Substitutions in a minibinder against an anti-sigma factor antagonist

The starting design is a 74-residue minibinder, modelled with its strands and a helix resting against an anti-sigma factor antagonist from Nocardiopsaceae. All structures and binding outcomes here are computer predictions, not measurements.

Target sequence: MPDLTIVSTLHDTGRVLALNGEIDMATEHRFQDAVTEALTTQPYGRVVLDCSDLRFIDSSGLRVLIRAHKTAREQQAVLAIAAPIHRVLQTLRVTSLDTRIPVFTTVTEALSAPQMR

Starting binder sequence: GLEFTIERKKGGVVVYVNQVRSDGSKTAFKLTLINGKPSIFRSPAKKPKKILTPEERKEILRLFKKIIDKLFDQ

The two are predicted to dock like this:
């Protein structure tokens, strides 16, 4: 059974969405809803996707990431990815999403990065 | 490793990238650029018909990145 749990936590310098599980067709709507809500509550802030417990992401999740990046830019917010495991990082690099969406080794680094408005 | 397959179509190109899920099962990205319009879809994994040369792999990766860039820009 595909599984995705998302925990949203507000920090001084941004909101962190901790992703646990897998993102695919069965869970993409949950992922999309969480990211959309985080971006609308942070109109010129920072949303960090903590991917340390994210084990897999497919084309459904990548499409959500692409849309979320565009939404973030429209709202002068920043969407960043933190701590992806090797399988997920490889997917981001092969698809070159890592050149468009900032990727950090740690959540702390992502929360400390300069913000672009 | 990642496996790529390319198909030339009327008006464009389709690229498949195989993935392995955490349980070992396989799926693929299907990326298309048809009549200038980029798309990305989930697809069943696509068996490569032949072993690609390093040059062929570089060209497919370049097309893949081009499609992704266009998805960000639309």
């Amino acid at each position: 059974m595909p599984d995705l749990t998302i925990v949203s936590t507000l920090h001084d310098t941004g909101r962190v969405l901790a992703l646990n599980g897998e993102i695919d067709m069965a869970t993409e709507h949950r992922f999309q809803d969480a990211v959309t809500e985080a971006l609308t509550t942070q109109p010129y802030g920072r949303v960090v996707l903590d991917c340390s417990d994210l084990r897999f992401i497919d084309s459904s999740g990548l499409r959500v990431l692409i849309r979320a990046h565009k939404t973030a830019r429209e709202q002068q917010a920043v969407l960043a990815i933190a701590a992806p495991i090797h399988r997920v990082l490889q997917t981001l690099r092969v698809t070159s999403l890592d050149t468009r969406i900032p990727v950090f080794t740690t959540v702390t680094e992502a929360l400390s990065a300069p913000q672009m408005r | 490793g990642l496996e790529f397959t390319i198909e030339r179509k009327k008006g464009g190109v389709v690229v498949y990238v195989n993935q392995v899920r955490s349980d070992g099962s396989k799926t693929a990205f299907k990326l298309t650029l048809i009549n200038g319009k980029p798309s990305i879809f989930r697809s069943p994994a696509k068996k490569p018909k032949k072993i690609l040369t390093p040059e062929e792999r570089k060209e497919i990766l370049r097309l893949f990145k081009k499609i992704i860039d266009k998805l960000f820009d639309q």

The binder's strands cover target Phe56, Ser59, Leu62 and Arg63 and reach toward the target's acidic Glu22 and Asp24. Its helix lies across target Ile66, Val94, Thr95 and Leu97, with binder Asp69 and Asp73 forming salt bridges to target Arg100. This design is the current lead as the trials begin.

1. After F41D, is the binder predicted to bind the target more or less avidly? Far more avidly, it seems. Binder Phe41, on the fourth strand, offers only a backbone hydrogen bond to target Ser59, whereas Asp41 forms a salt bridge with target Arg63. An acidic side chain probably suits this positively charged neighbourhood better than an aromatic ring does. F41D is carried forward.

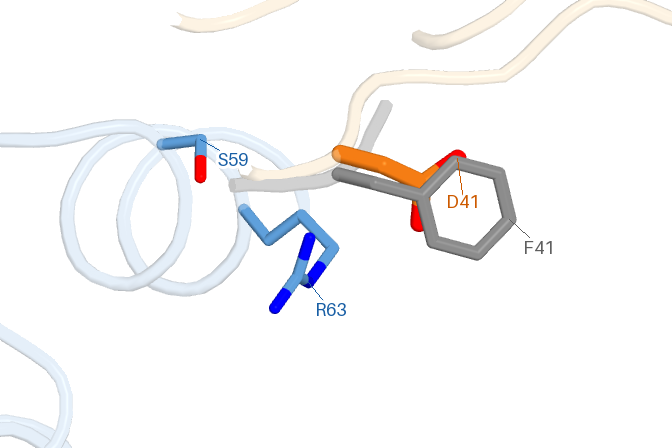
F41D beside target Ser59 and Arg63, with the old side chain in gray, the new one in orange and target residues in blue. Here and below, any dashes link polar atoms that lie close in one sampled model; the text counts only contacts that most of the models share.

2. Does R42N affect predicted binding? It doesn't appear to. Binder Arg42, also on the fourth strand, rests against target Met25 and hydrogen bonds through its backbone to target Ser59. Asn42 leaves Met25 but adds hydrogen bonds to target Asp58 and Ser59, while binder Phe29 also meets Asp58. The gains and the loss may cancel, and the current lead stays.

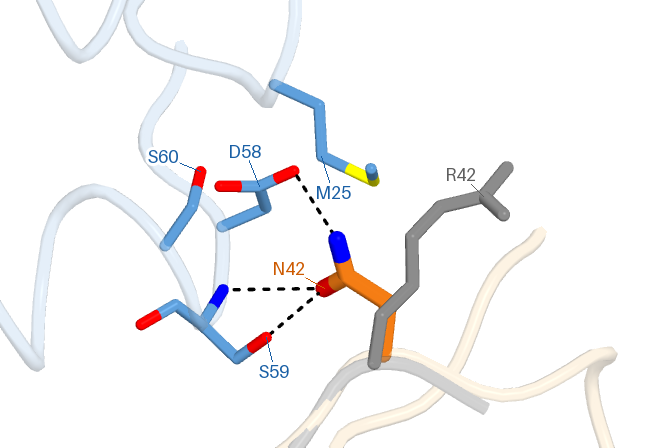
R42N with target Met25, Asp58, Ser59 and Ser60.

3. Would I40W help or hurt the modelled interaction? Hurt, and badly. Binder Ile40, on the fourth strand, nestles against Leu62 and Arg63 of a target helix, with a backbone hydrogen bond to the latter. The tryptophan variant cannot be placed reliably on the target, so its contacts are unknown. The double ring is plausibly too bulky for this spot, and Ile40 stays.

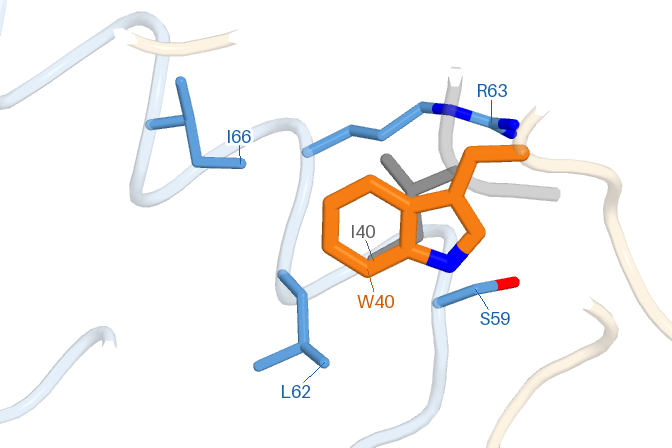
I40W with target Ser59, Leu62, Arg63 and Ile66.

4. Is R21L predicted to improve on the current lead? No, it is a large step backward. Binder Arg21, on the second strand, lies against target Phe56, and with leucine no dependable binding arrangement emerges. Arginine reaches target Glu22 and Asp24 in the starting design, so its length and charge may matter, although the current lead lacks those salt bridges. Arg21 is kept.

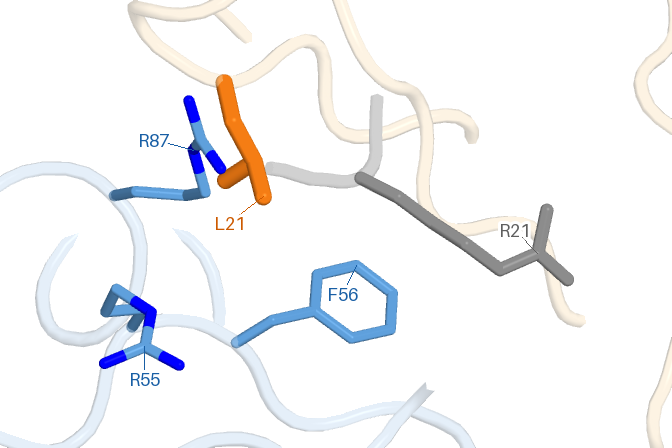
R21L, with the variant laid onto the earlier design's pose, near target Arg55, Phe56 and Arg87.

5. Should someone ordering the F64I variant expect better or worse binding than the current lead's? Much better. In the binder's helix, Phe64 touches target Val94, while Ile64 touches both Val94 and its neighbour Thr95. The backbone of binder Val20 also gains a hydrogen bond to target Arg87. A hydrophobic side chain less bulky than the ring may let the binder settle more comfortably. F64I joins F41D in the current lead.

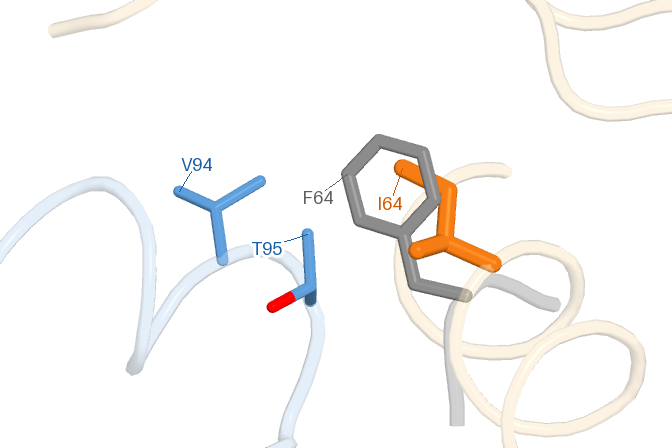
F64I with target Val94 and Thr95.

6. After I68N, is binding expected to be more or less avid? Far less avid. Ile68, in the binder's helix, sits against target Thr95 and Leu97. Asn68 keeps the Thr95 contact and hydrogen bonds to the backbone of target Val94, but Leu97 is lost and the binder sits differently. The new polar bond seems a poor exchange for hydrophobic packing, and Ile68 remains.

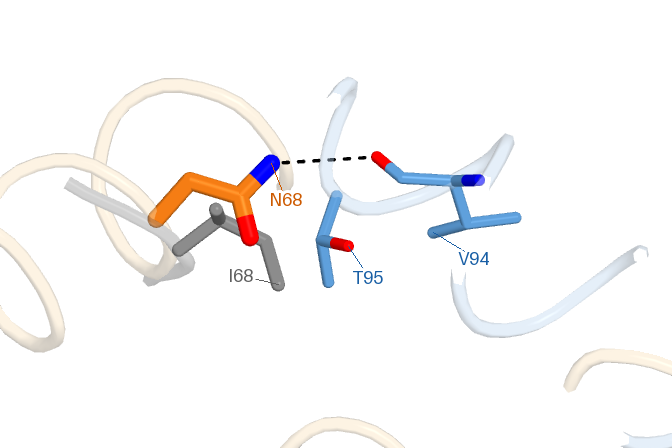
I68N, with the old binder laid onto the new pose, near target Val94 and Thr95.

7. Does F72W change how well the binder is predicted to bind? Apparently not. Phe72, late in the binder's helix, is surrounded by target Ile66, His69, Leu97, Arg100 and Ile101. Trp72 keeps all these neighbours and adds hydrogen bonding to His69. The site seems to accept either aromatic group, with no evident reward for the extra bonding, so Phe72 stays.

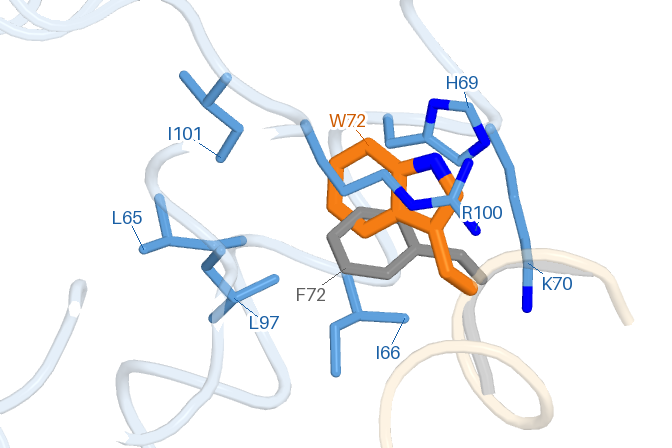
F72W among target Ile66, His69, Leu97, Arg100 and Ile101.

8. Would D41E help or hurt the computed interaction? Neither, really. Binder Asp41 has a salt bridge to target Arg63, whereas the longer Glu41 only grazes that residue and target Ser59. Since losing the bridge costs nothing evident, the earlier gain may owe more to having a negative charge nearby, or to removing phenylalanine, than to one exact pairing. Asp41 is retained.

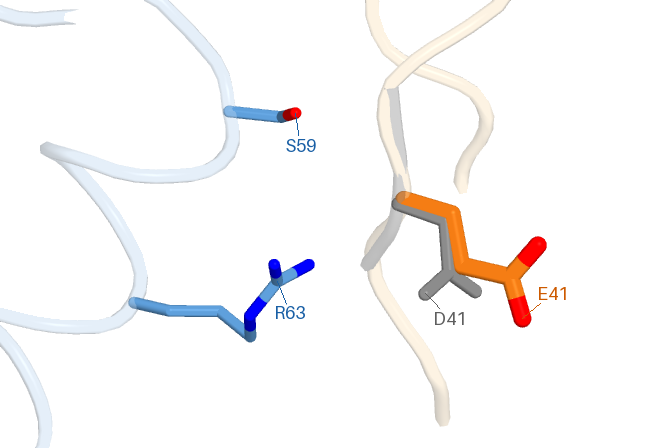
D41E with target Ser59 and Arg63.

9. Is R42D a predicted improvement on the current lead? No, the two are roughly equal. Binder Asp42 gives up arginine's contact with target Met25, presses against target Asp58 and Ser59, and adds hydrogen bonds to Ser59. Elsewhere, binder Val17 meets target Val94 and binder Phe29 meets target Asp58. Repulsion between the new aspartate and Asp58 may offset these additions. Arg42 stays.

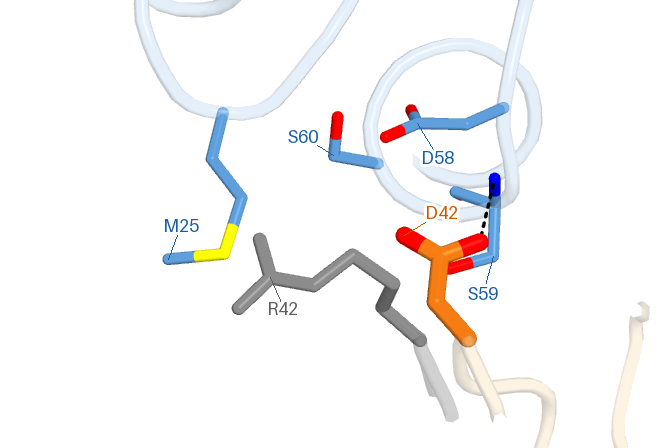
R42D with target Met25, Asp58, Ser59 and Ser60.

10. Is the R21F variant expected to bind better or worse than the current lead? Worse; predicted binding drops. Binder Phe21 leans on target Arg87 instead of target Phe56. Binder Gln19 shifts from target Phe56 and Ile57 to target Gln90 and Thr91, and binder Val20 loses its backbone bond to Arg87. Together with the leucine result, this suggests that hydrophobic bulk cannot stand in for Arg21, which is kept.

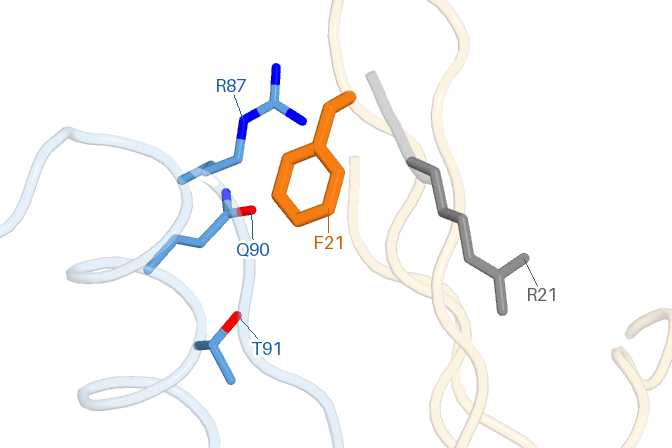
R21F, with the old binder laid onto the new pose, near target Arg87, Gln90 and Thr91.

11. After F4Q, does the modelled binder hold on more or less avidly? Apparently neither; binding looks unchanged. Phe4, on the binder's first strand, rests on target Val94, which Gln4 hardly reaches. Binder Val17 now contacts Val94 and may make up the difference, so the ring seems dispensable. The current lead is unchanged.

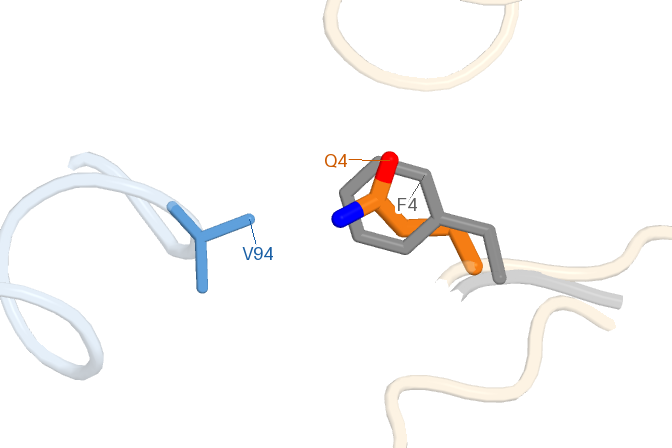
F4Q beside target Val94.

12. Does F29L affect predicted binding? It seems to: binding improves. Phe29, on the binder's third strand, contacts target Ser59, Leu62, Thr91 and Thr95. Leu29 keeps the first two, leaves both threonines and picks up target Asp58, while binder Ser22 comes against target Arg55. The smaller side chain may fit more easily while still giving Leu62 a hydrophobic partner. F29L is carried forward with F41D and F64I.

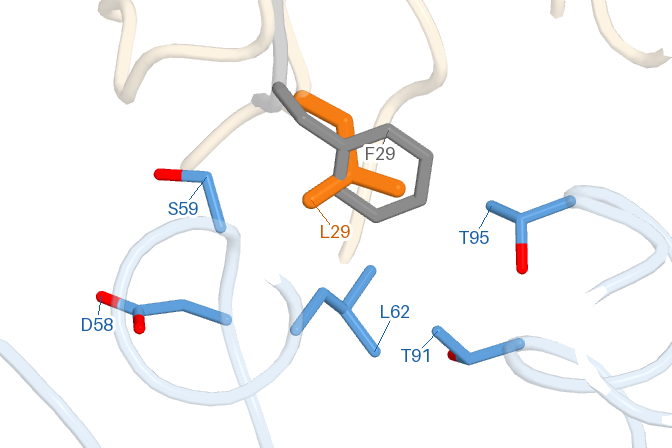
F29L with target Asp58, Ser59, Leu62, Thr91 and Thr95.

13. Would L2P help or hurt the predicted interaction? Neither, as far as can be seen. Leu2 lies in the binder's opening loop against target Gln90 and Val94, and Pro2 touches the same pair. A loop near the end of a chain can probably absorb proline's restricted backbone at little cost. Leu2 stays.

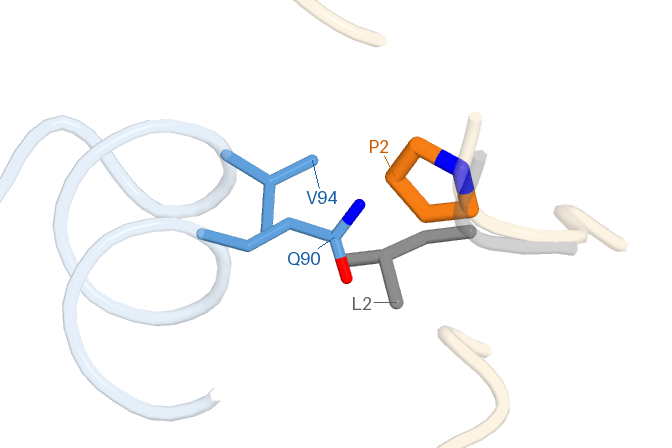
L2P with target Gln90 and Val94.

14. Is L71P computed to be an improvement on the current lead? No, it is a long step backward. Binder Leu71 lies against target Ile66, and its backbone hydrogen bonds to target Lys70. The proline variant yields no trustworthy placement on the target. Proline lacks the amide hydrogen used in helical bonding, so it may distort this end of the binder's helix as well as removing leucine's packing. Leu71 is kept.

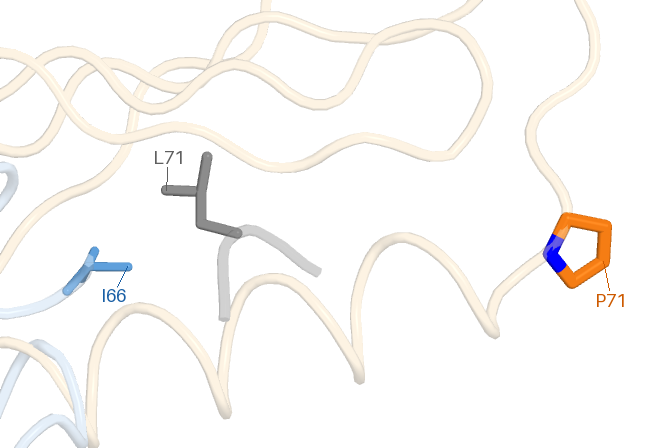
L71P, with the variant laid onto the earlier design's pose, beside target Ile66.

15. Should someone ordering Q19G expect better or worse binding than the current lead's? Much worse. Gln19, on the binder's second strand, lies against target Phe56 and hydrogen bonds to the backbone of target Ile57, while Gly19 makes no consistent contact. Binder Ser22 also leaves target Arg55. Binder Val17, Arg21 and Thr27 gain contacts with target Val94, Asp24 and Phe56, respectively, but these do not compensate. Glycine probably removes an anchor and may loosen the strand, so Gln19 stays.

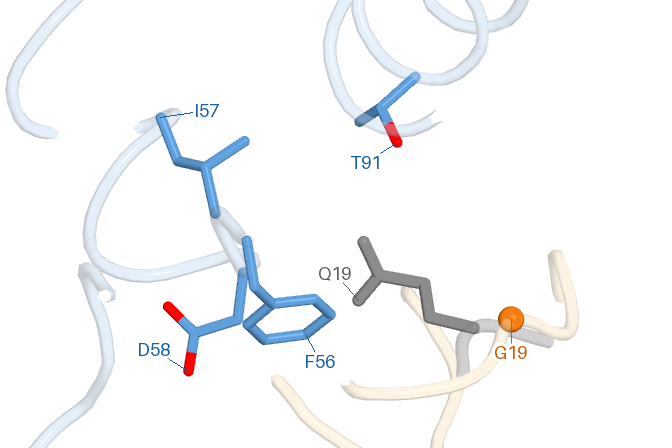
Q19G with target Phe56, Ile57, Asp58 and Thr91.

16. After I64M, is predicted binding more or less avid? Neither, it seems. In the current lead, binder Ile64 touches target Thr95, and Met64 touches target Val94 instead. Phenylalanine also reaches Val94, so contacts alone do not explain the ranking at this position. A preference for nonaromatic hydrophobic side chains would fit all three. Ile64 remains.

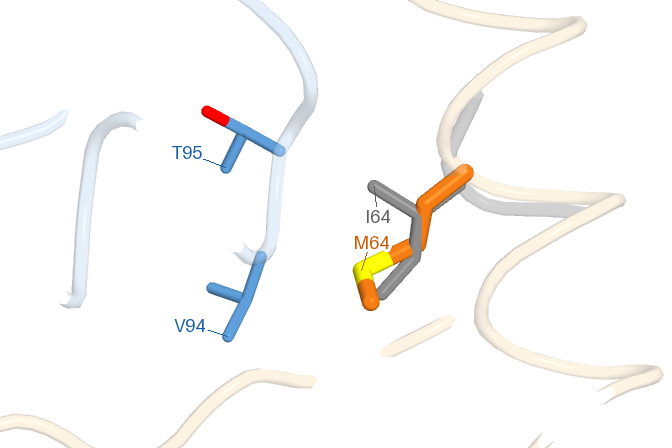
I64M with target Val94 and Thr95.

17. Does R42A alter modelled binding? It doesn't appear to. Binder Arg42 now contributes only a backbone hydrogen bond to target Ser59. Ala42 just brushes target Asp58 and Ser59, while binder Thr27 gains contact with target Phe56. With asparagine, aspartate and alanine all level with arginine, this side chain probably matters little. The current lead stands.

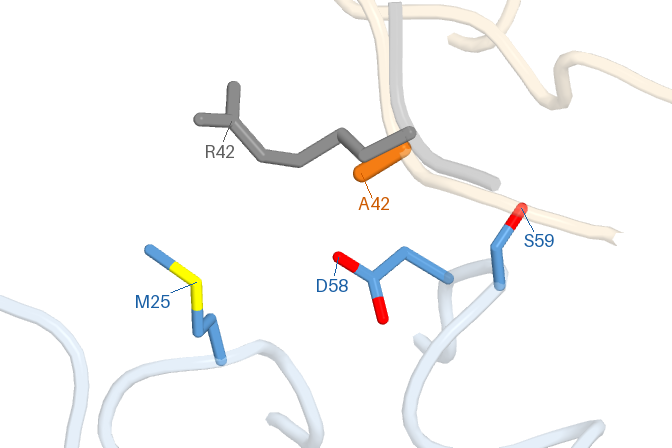
R42A with target Met25, Asp58 and Ser59.

18. Would L71D help or hurt the predicted interaction? Hurt. Binder Asp71 preserves the backbone bond to target Lys70 but loses leucine's contact with target Ile66. Binder Phe72 trades target Ile101 for Lys70, binder Ile40 leaves target Leu62, and the salt bridge from binder Asp41 to target Arg63 breaks. A charged group is likely a poor partner for Ile66, with effects that spread across the interface. Leu71 stays.

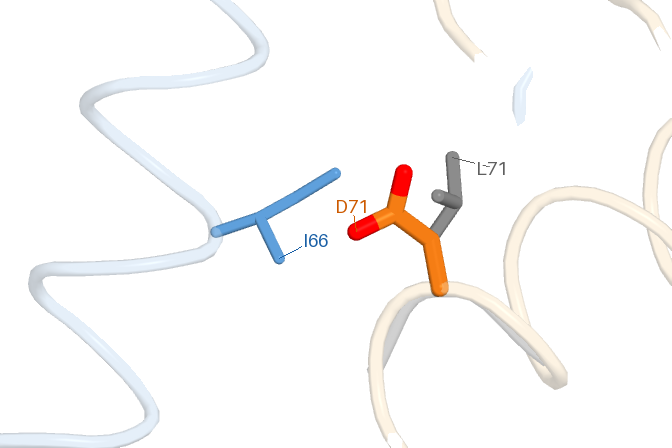
L71D beside target Ile66.

19. Is K65R predicted to improve on the current lead? No, it is about equal. Lys65, in the binder's helix, rests against target Ser96, and Arg65 extends that contact to target Thr99. Both side chains are long and positively charged, which may be why the substitution makes so little difference. Lys65 is kept.

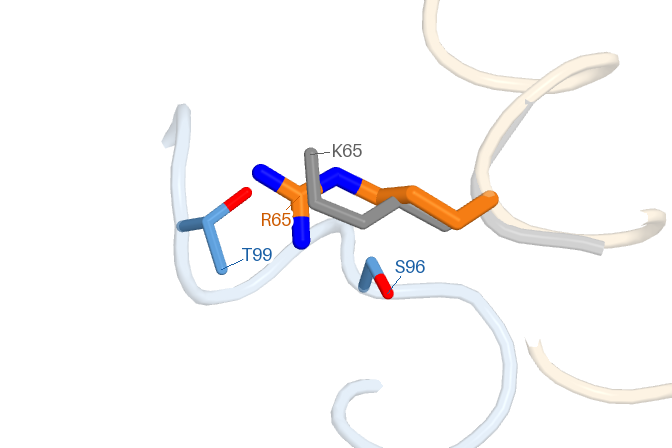
K65R with target Ser96 and Thr99.

The best design of the series carries F29L, F41D and F64I. It is predicted to bind far better than the starting design, and its interface is modelled with confidence.

Final binder sequence: GLEFTIERKKGGVVVYVNQVRSDGSKTALKLTLINGKPSIDRSPAKKPKKILTPEERKEILRLIKKIIDKLFDQ

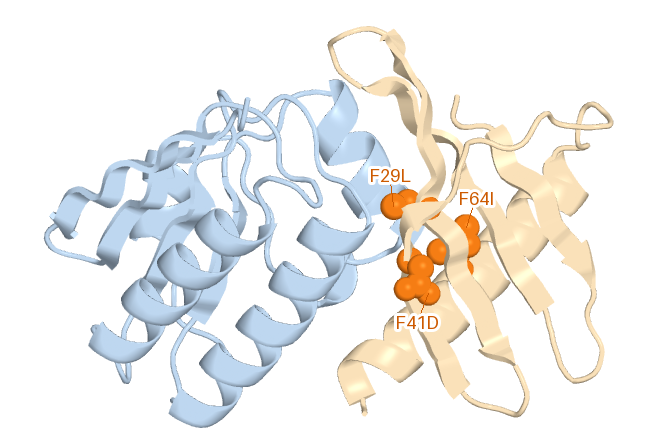
The whole final complex, with the target in pale blue, the binder in pale orange and the side chains that differ from the start as orange spheres.

What does this target want from a binder? The predictions favor hydrophobic side chains of moderate size over its helices: binder Leu29 and Ile40 against target Leu62, isoleucine or methionine at binder position 64 near target Val94 and Thr95, binder Ile68 against target Thr95 and Leu97, and binder Leu71 against target Ile66. At binder position 72, phenylalanine and tryptophan serve about equally. Among polar residues, the predictions favor an acid at binder position 41 near target Arg63, binder Gln19 reaching the backbone of target Ile57, and binder Arg21 beside target Phe56.

Binder positions 2, 4, 42 and 65 tolerate the substitutions tried, and added hydrogen bonds alone do not promise better predicted binding. The choices to avoid in the binder appear to be phenylalanine at 29, 41 or 64, tryptophan at 40, hydrophobic replacements at 21, glycine at 19, asparagine at 68, and aspartate or proline at 71.